Editing a nanobody against the HPr phosphocarrier protein of Ruminococcus

The surface our nanobody covers is formed by two helical stretches and their neighbouring loops, with exposed methionines and an isoleucine flanked by a histidine, an arginine and a lysine. It belongs to an HPr family phosphocarrier protein from Ruminococcus sp.

Here is the target: MVSKKVTLVNAQGFHMRPADDFVNAVKKFPCKVTMMHNGKSVNLMNKMFIIASAIKCGQEVEIICDGPEEEAALAELTGMIENGFGE

And here is the starting binder: QVQLVESGGGLVQAGGSLRLSCAASRSNIRILEWGWYRQAPGKQRELVADITEEEGTSYADSVKGRFTIARDNAKNTAYLQMNSLKPEDTAVYYCNAFIKLGSLQELWGQGTQVTVSS

Computed backbone of the complex, before any changes:
């Protein structure tokens, strides 16, 4: 199990496009992926739950990956957030 | 019982323009975000544009500079202005919205066909 805390840097935060990209990226990996925000887990099965969490620019999340390819998953998923989802 | 109704699709020549509209069936609801997706035959659905409640916009790289998303909150309507259309833009275009009506709900339109001929 590996984890990393990262801060959102894109101006609109976890809006529809980042949320959609993130959910699709999670689906590529066989490991369990958990995102924590303000002490609560965010459901990553549907972008709706990410959007409902209203995670803004400057706010921190923790990405937790547990299982096969956990290190590759953590690197890709946290990299997406650190790069501001290309925005 | 809120529905999204798309309009404005059709057949257009390359280099042409179309404006898609998506209207919510009720006027007195809060819409958090609007999105436009497209799906070409045999391809996965892709997000082409979205607009937040604060009117922040985002676009797929393939449409940047050509497409513009907008929202009219008074009419609970979103628009997609599509300029400089290419044959590669041919797809069914779907509007998507997240609303708060007591609970959070995700809504999808039934889609509108856009066909760009060369």
């Amino acid at each position: 199990m590996v984890s990393k805390k990262v801060t959102l840097v894109n101006a609109q935060g976890f809006h529809m496009r980042p949320a959609d990209d993130f959910v699709n990226a999670v689906k590529k990996f066989p490991c369990k992926v958990t995102m924590m925000h303000n002490g609560k887990s965010v459901n990553l099965m549907n972008k709706m739950f990410i959007i409902a969490s209203a995670i803004k620019c400057g706010q921190e999340v923790e990405i937790i990956c547990d299982g096969p390819e956990e290190e590759a998953a953590l690197a890709e998923l946290t990299g997406m957030i650190e790069n501001g989802f290309g925005e | 019982q809120v529905q999204l109704v798309e309009s404005g699709g059709g057949l257009v020549q390359a280099g042409g323009s179309l404006r898609l509209s998506c209207a919510a069936s009720r006027s007195n609801i809060r819409i958090l975000e609007w999105g436009w997706y497209r799906q070409a035959p045999g391809k996965q659905r892709e997000l082409v544009a979205d607009i937040t409640e604060e009117e922040g916009t985002s676009y797929a790289d393939s449409v940047k500079g050509r497409f513009t998303i907008a929202r009219d909150n008074a009419k609970n309507t979103a628009y997609l202005q599509m300029n400089s259309l290419k044959p590669e833009d041919t797809a069914v275009y779907y509007c998507n919205a997240f609303i708060k009506l007591g609970s959070l709900q995700e809504l999808w339109g039934q889609g509108t066909q856009v066909t760009v001929s060369s």

Every structure and effect you will hear about is computed, by predicting complexes and comparing their interfaces, and none is measured. Nanobody positions are counted straight along the chain. Each mutant is made from the baseline, meaning the best design so far, and compared with it.

We begin with S58->K in the binder's CDR2, where the serine only grazes the target's H15, R17 and E87. With this edit, the binder likely ranks far below the baseline in predicted binding. No reliable complex emerges, so we can only suspect that a long, positive side chain sits badly beside R17.

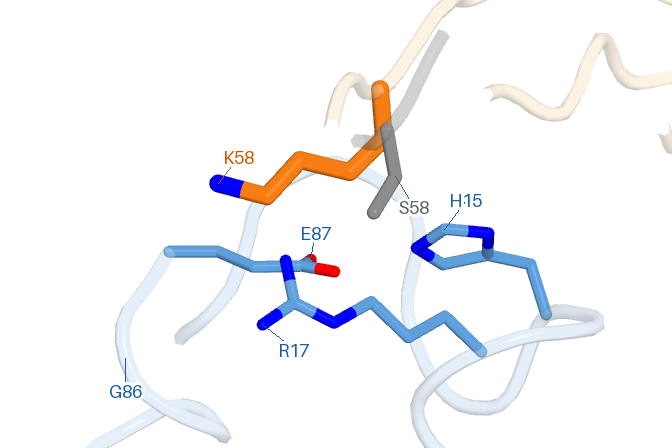
S58->K near the target's H15, R17 and E87, with the old side chain in gray, the new one in orange and target residues in blue. Throughout, dashed lines are the polar contacts of just the one model drawn; the discussion ignores those that don't recur across predictions.

In CDR3 we try F98->W. The phenylalanine rests against the target's M16, K47, M48 and I51. The mutant is predicted to bind much less tightly. Its placement is uncertain, and the larger ring may simply not fit this mostly hydrophobic patch.

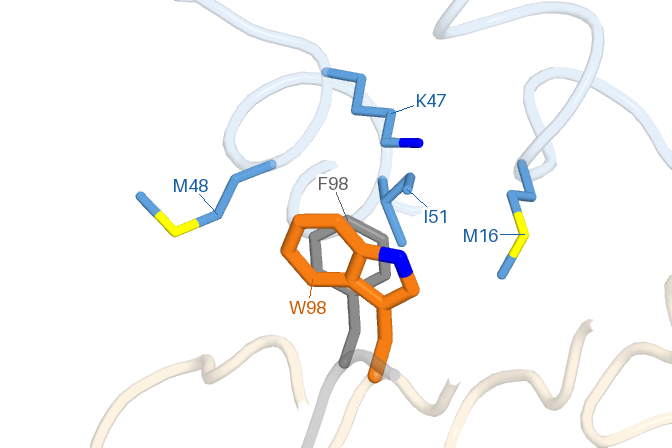
F98->W with the target's M16, K47, M48 and I51.

Next comes D50->Y + N96->Q. In CDR2, D50 hydrogen-bonds to the target's H15 and lies against M16, while N96 in CDR3 brushes M16 and K47. The prediction marks this pair as strongly affinity-lowering. With no dependable structure and both edits made together, we cannot divide the blame.

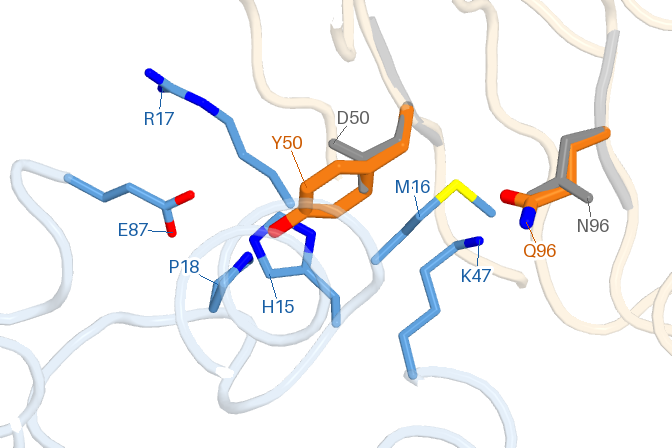
D50->Y + N96->Q laid onto the earlier design's pose, with the target's H15, M16, R17 and K47.

Y59->F removes a hydroxyl from a CDR2 residue that hardly reaches the target's R17. Compared with the baseline, the mutant shows essentially no change in computed affinity. Phenylalanine makes the same faint contact, so the hydroxyl seems dispensable.

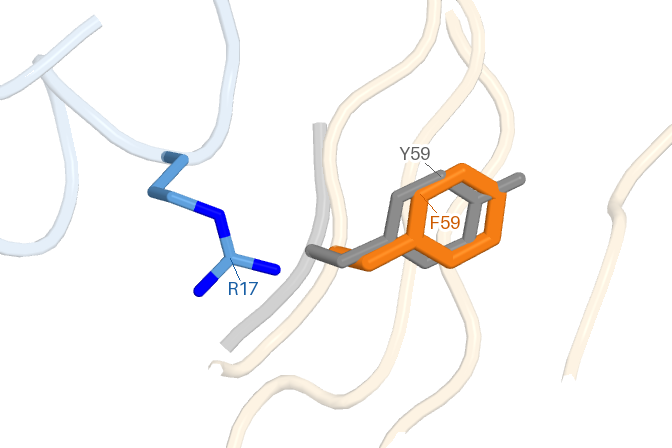
Y59->F beside the target's R17.

E106->Q neutralizes a CDR3 glutamate that forms a salt bridge with the target's K47. The mutant likely ranks alongside the baseline in predicted binding. Glutamine only skims K47 and M48, while the binder's D50 gains a hydrogen bond to the backbone of M16. Either that compensates, or the salt bridge contributes little here.

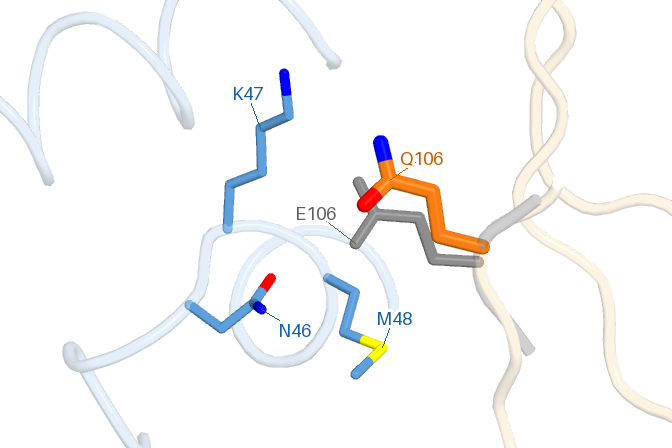
E106->Q with the target's N46, K47 and M48.

Y59->R replaces the tyrosine at the fringe of the target's R17 with a positive residue. In the model, the binder appears to hold on about as tightly. Arginine also scarcely meets R17, and although the binder's Y37 comes off M16, position 59 looks too peripheral to matter much.

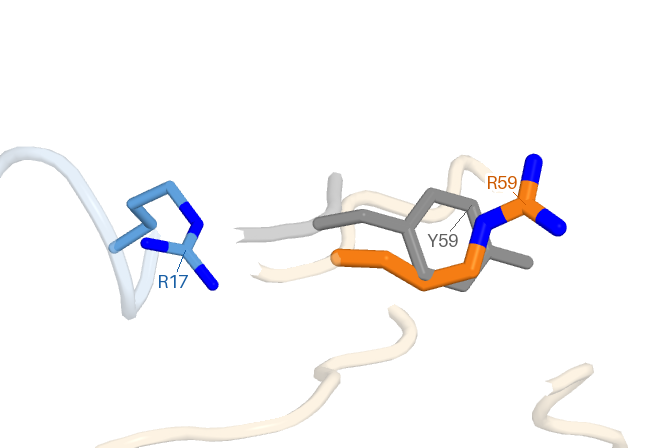
Y59->R beside the target's R17.

Now take E55->G + L104->F. E55 in CDR2 has no lasting contact with the target, and L104 in CDR3 leans on its M48 and A52. This pair is predicted to be affinity-enhancing, and it becomes the baseline.

G55 makes no steady contact either, and F104 rests on A52. Elsewhere in the binder, Y37 gains a hydrogen bond to the target's D20, and N96 gains one to K47. Y37 leaves M16, and F98 trades M16 and K47 for A52. The binder seems to settle a little differently, though we cannot credit either edit alone.

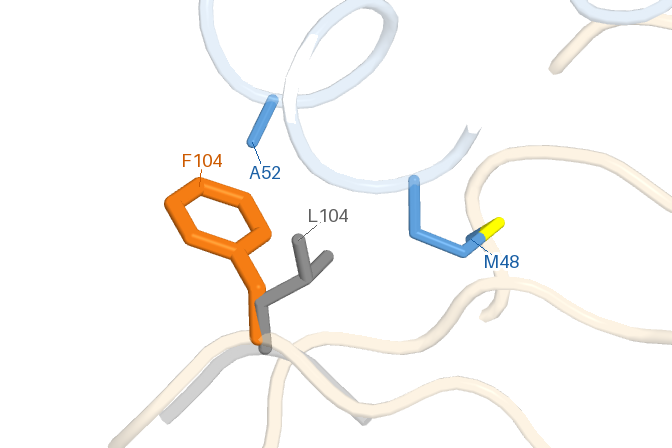
L104->F with the target's M48 and A52.

G35->V + N96->Q changes a CDR1 glycine just within reach of the target's M16, along with the asparagine now bonded to K47. Against the baseline, we see a large loss of predicted affinity. Valine does meet M16, but glutamine has no stable contact. In the binder's framework, Y37 loses its hydrogen bonds to D20 and K47, and L47 loses its backbone bond to R17. The added bulk of either edit may push these polar partners apart.

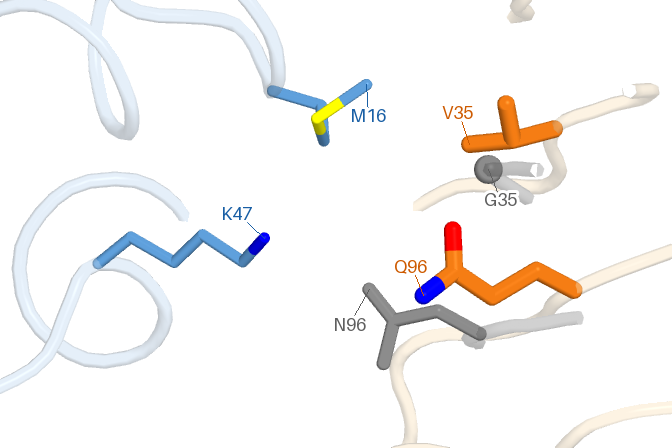
G35->V + N96->Q with the target's M16 and K47.

E53->I alters a CDR2 residue with no persistent target contact. The mutant likely ranks above the baseline in predicted binding, and we carry it forward. Isoleucine has no steady partner either, so the contacts do not explain the gain.

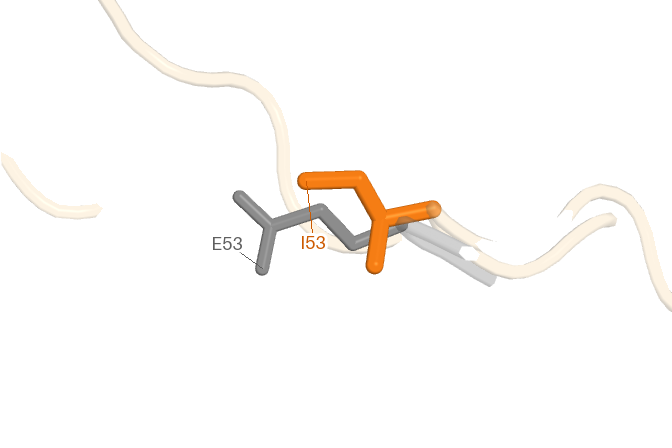
E53->I, with no target residue close enough to be drawn.

Consider S58->V + F98->L. In this baseline, S58 hydrogen-bonds to the target's R17, and F98 lies against M48, I51 and A52. The mutant is expected to bind far less tightly. The model cannot place it with confidence. Valine has no hydroxyl to offer R17, but leucine's share in the loss remains unknown.

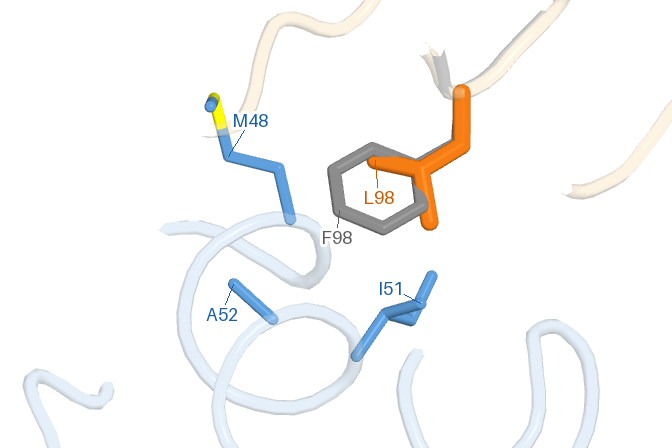
F98->L laid onto the earlier design's pose, with the target's M48, I51 and A52.

S58->Y + N96->Y puts aromatic rings in place of the small residues bonded to the target's R17 and K47. The computation classes it as sharply affinity-lowering. Y58 lies against H15 and R17, and Y96 against M16 and K47, but neither keeps the original hydrogen bond. The binder's Y37 shifts from D20 and K47 toward M16, and its L47 loses the backbone bond to R17. Extra packing apparently cannot replace these polar contacts.

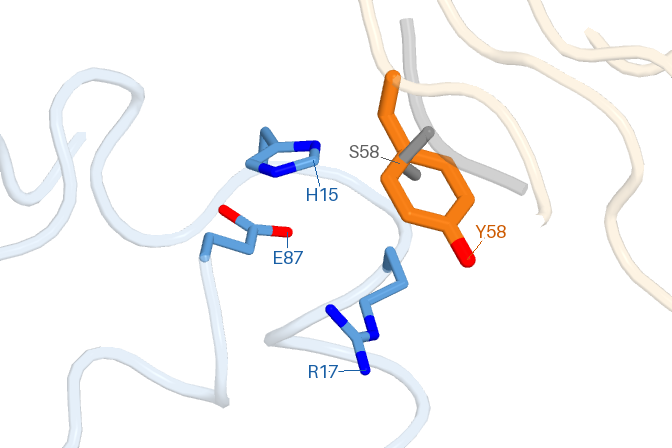
S58->Y with the target's H15, R17 and E87.

S58->T adds just a methyl group to the serine that bonds to the target's R17. Relative to the baseline, modelled affinity drops steeply. Threonine rests on H15 and gives up the bond to R17. The binder's Y37 loses its hold on D20 and its packing against K47, and new contacts with M16 and I51 do not make up the difference. A hydroxyl alone seems insufficient, and the site probably needs serine's small size too.

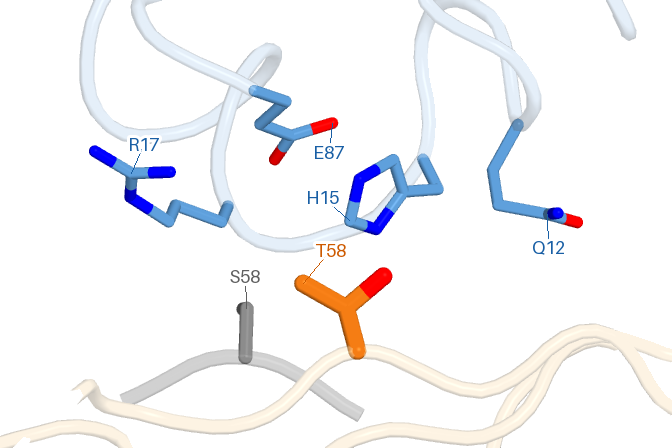
S58->T with the target's Q12, H15, R17 and E87.

We try F98->W on the present baseline, where the phenylalanine covers the target's M48, I51 and A52. The mutant likely ranks far below the baseline in predicted binding. Again there is no trustworthy complex, which strengthens the suspicion that tryptophan is too large.

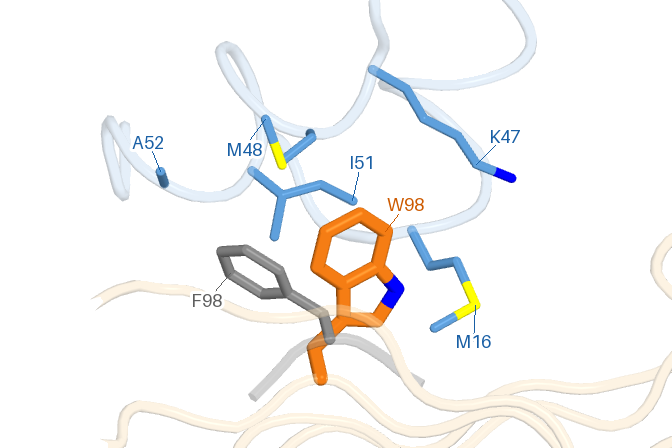
F98->W with the target's M16, K47, M48, I51 and A52.

N96->T changes only the asparagine that hydrogen-bonds to the target's K47. The binder is predicted to bind less tightly. Threonine touches M16 instead, and the binder's E106 loses a hydrogen bond to the target's N46. Asparagine probably has the right reach for K47, which neither threonine nor the longer residues tried here reproduce.

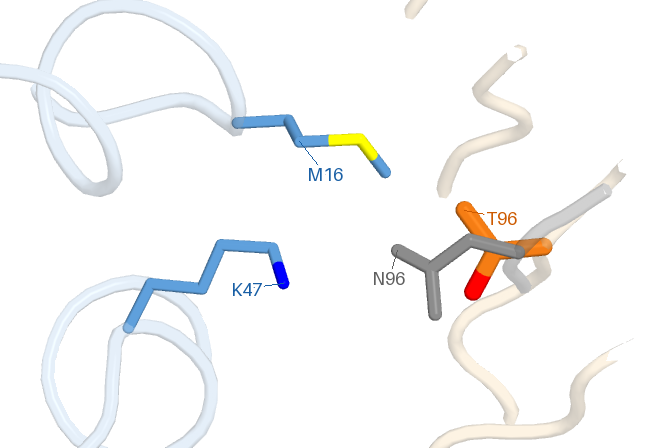
N96->T with the target's M16 and K47.

D50->Y now comes on its own. The aspartate hydrogen-bonds to the target's H15, touches M16 and forms a salt bridge with R17. The edit is computed to be strongly affinity-lowering. No convincing pose results, plausibly because tyrosine both removes the charge and crowds the site. This edit could have been enough to sink its earlier pairing with N96->Q.

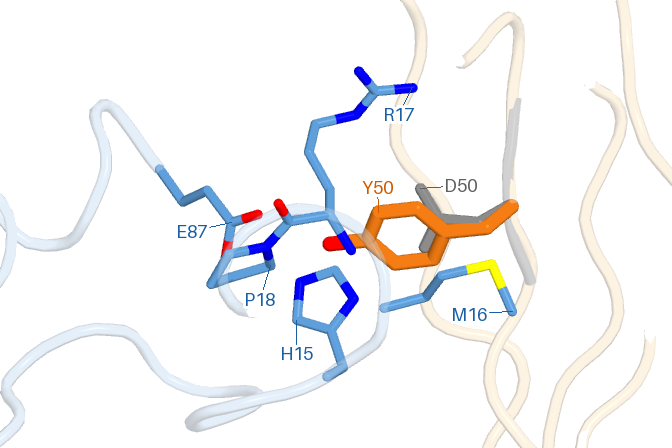
D50->Y laid onto the earlier design's pose, with the target's H15, M16 and R17.

F98->I swaps the ring over the target's M48, I51 and A52 for a branched aliphatic side chain. Compared with the baseline, the mutant shows a large gain in predicted affinity, and it takes over as the baseline. Isoleucine keeps M48 and I51. The binder's E33 now packs against I51, and its T57 backbone hydrogen-bonds to the target's Q12. A more compact residue may let the surfaces close together, which fits the tryptophan results. Leucine, never tried alone, cannot tell us whether size is the whole story.

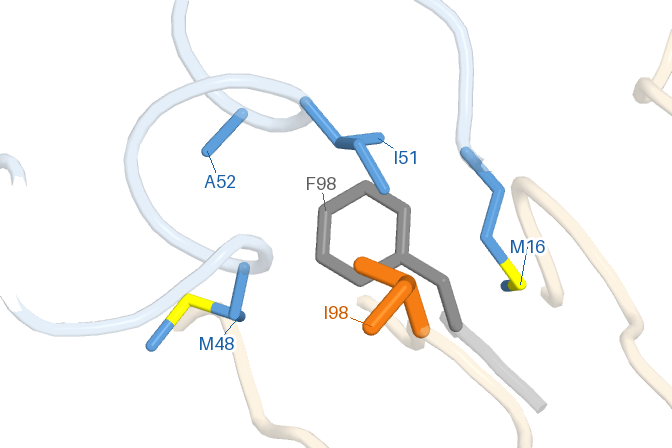
F98->I with the target's M16, M48, I51 and A52.

E33->L changes a CDR1 glutamate that nestles against the target's H15, M16 and I51 and hydrogen-bonds to the backbone of M16. The mutant likely ranks far below the baseline in predicted binding. Leucine keeps the same neighbours but cannot make that bond. The target's R17 also loses its salt bridge with the binder's D50, which bonds to its backbone instead, and its bond with L47. Despite the greasy surroundings, the carboxylate seems to anchor this region.

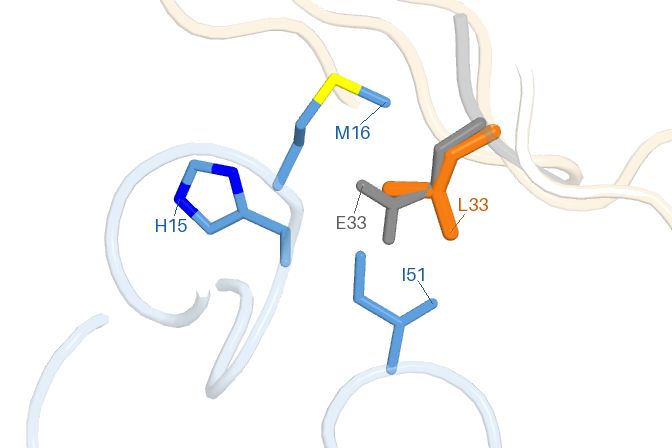
E33->L with the target's H15, M16 and I51.

F104->Y adds a hydroxyl to the CDR3 ring lying on the target's M48 and A52. The binder is expected to bind about as tightly, and the baseline stays. Tyrosine covers the same residues, suggesting that the hydroxyl is tolerated but adds little.

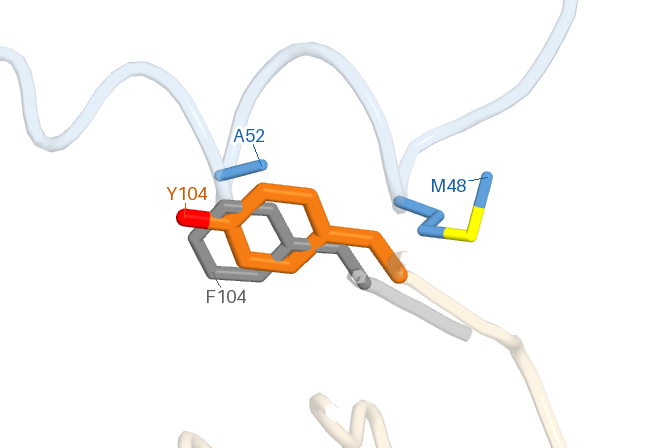
F104->Y with the target's M48 and A52.

The best design overall therefore carries E53->I + E55->G + F98->I + L104->F. It is predicted to bind far better than the starting nanobody, with a confidently modelled interface.

Its sequence is: QVQLVESGGGLVQAGGSLRLSCAASRSNIRILEWGWYRQAPGKQRELVADITIEGGTSYADSVKGRFTIARDNAKNTAYLQMNSLKPEDTAVYYCNAIIKLGSFQELWGQGTQVTVSS

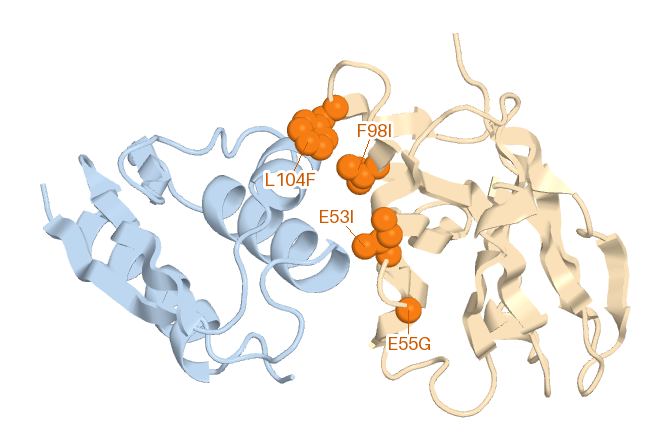
The final complex, with the target in pale blue, the binder in pale orange and the side chains that differ from the start as orange spheres.

So what does this target want? Over its M48, I51 and A52, the predictions favor hydrophobic binder residues, with a compact isoleucine at 98 and either phenylalanine or tyrosine at 104. Around that patch they favor precisely sized polar residues: E33 for the backbone of M16, D50 for H15 and R17, S58 for R17, and N96 for K47. The framework takes part as well, with the binder's Y37 bonded to D20 and K47, and its L47 to R17.

Binder position 59 looks permissive, as did 106 when tried with glutamine. I53 and G55 belong to the favored design without any steady contact to explain them. The predictions argue against tryptophan at 98, anything bulkier than serine at 58, and trading the polar bonds at 33, 50 or 96 for extra packing.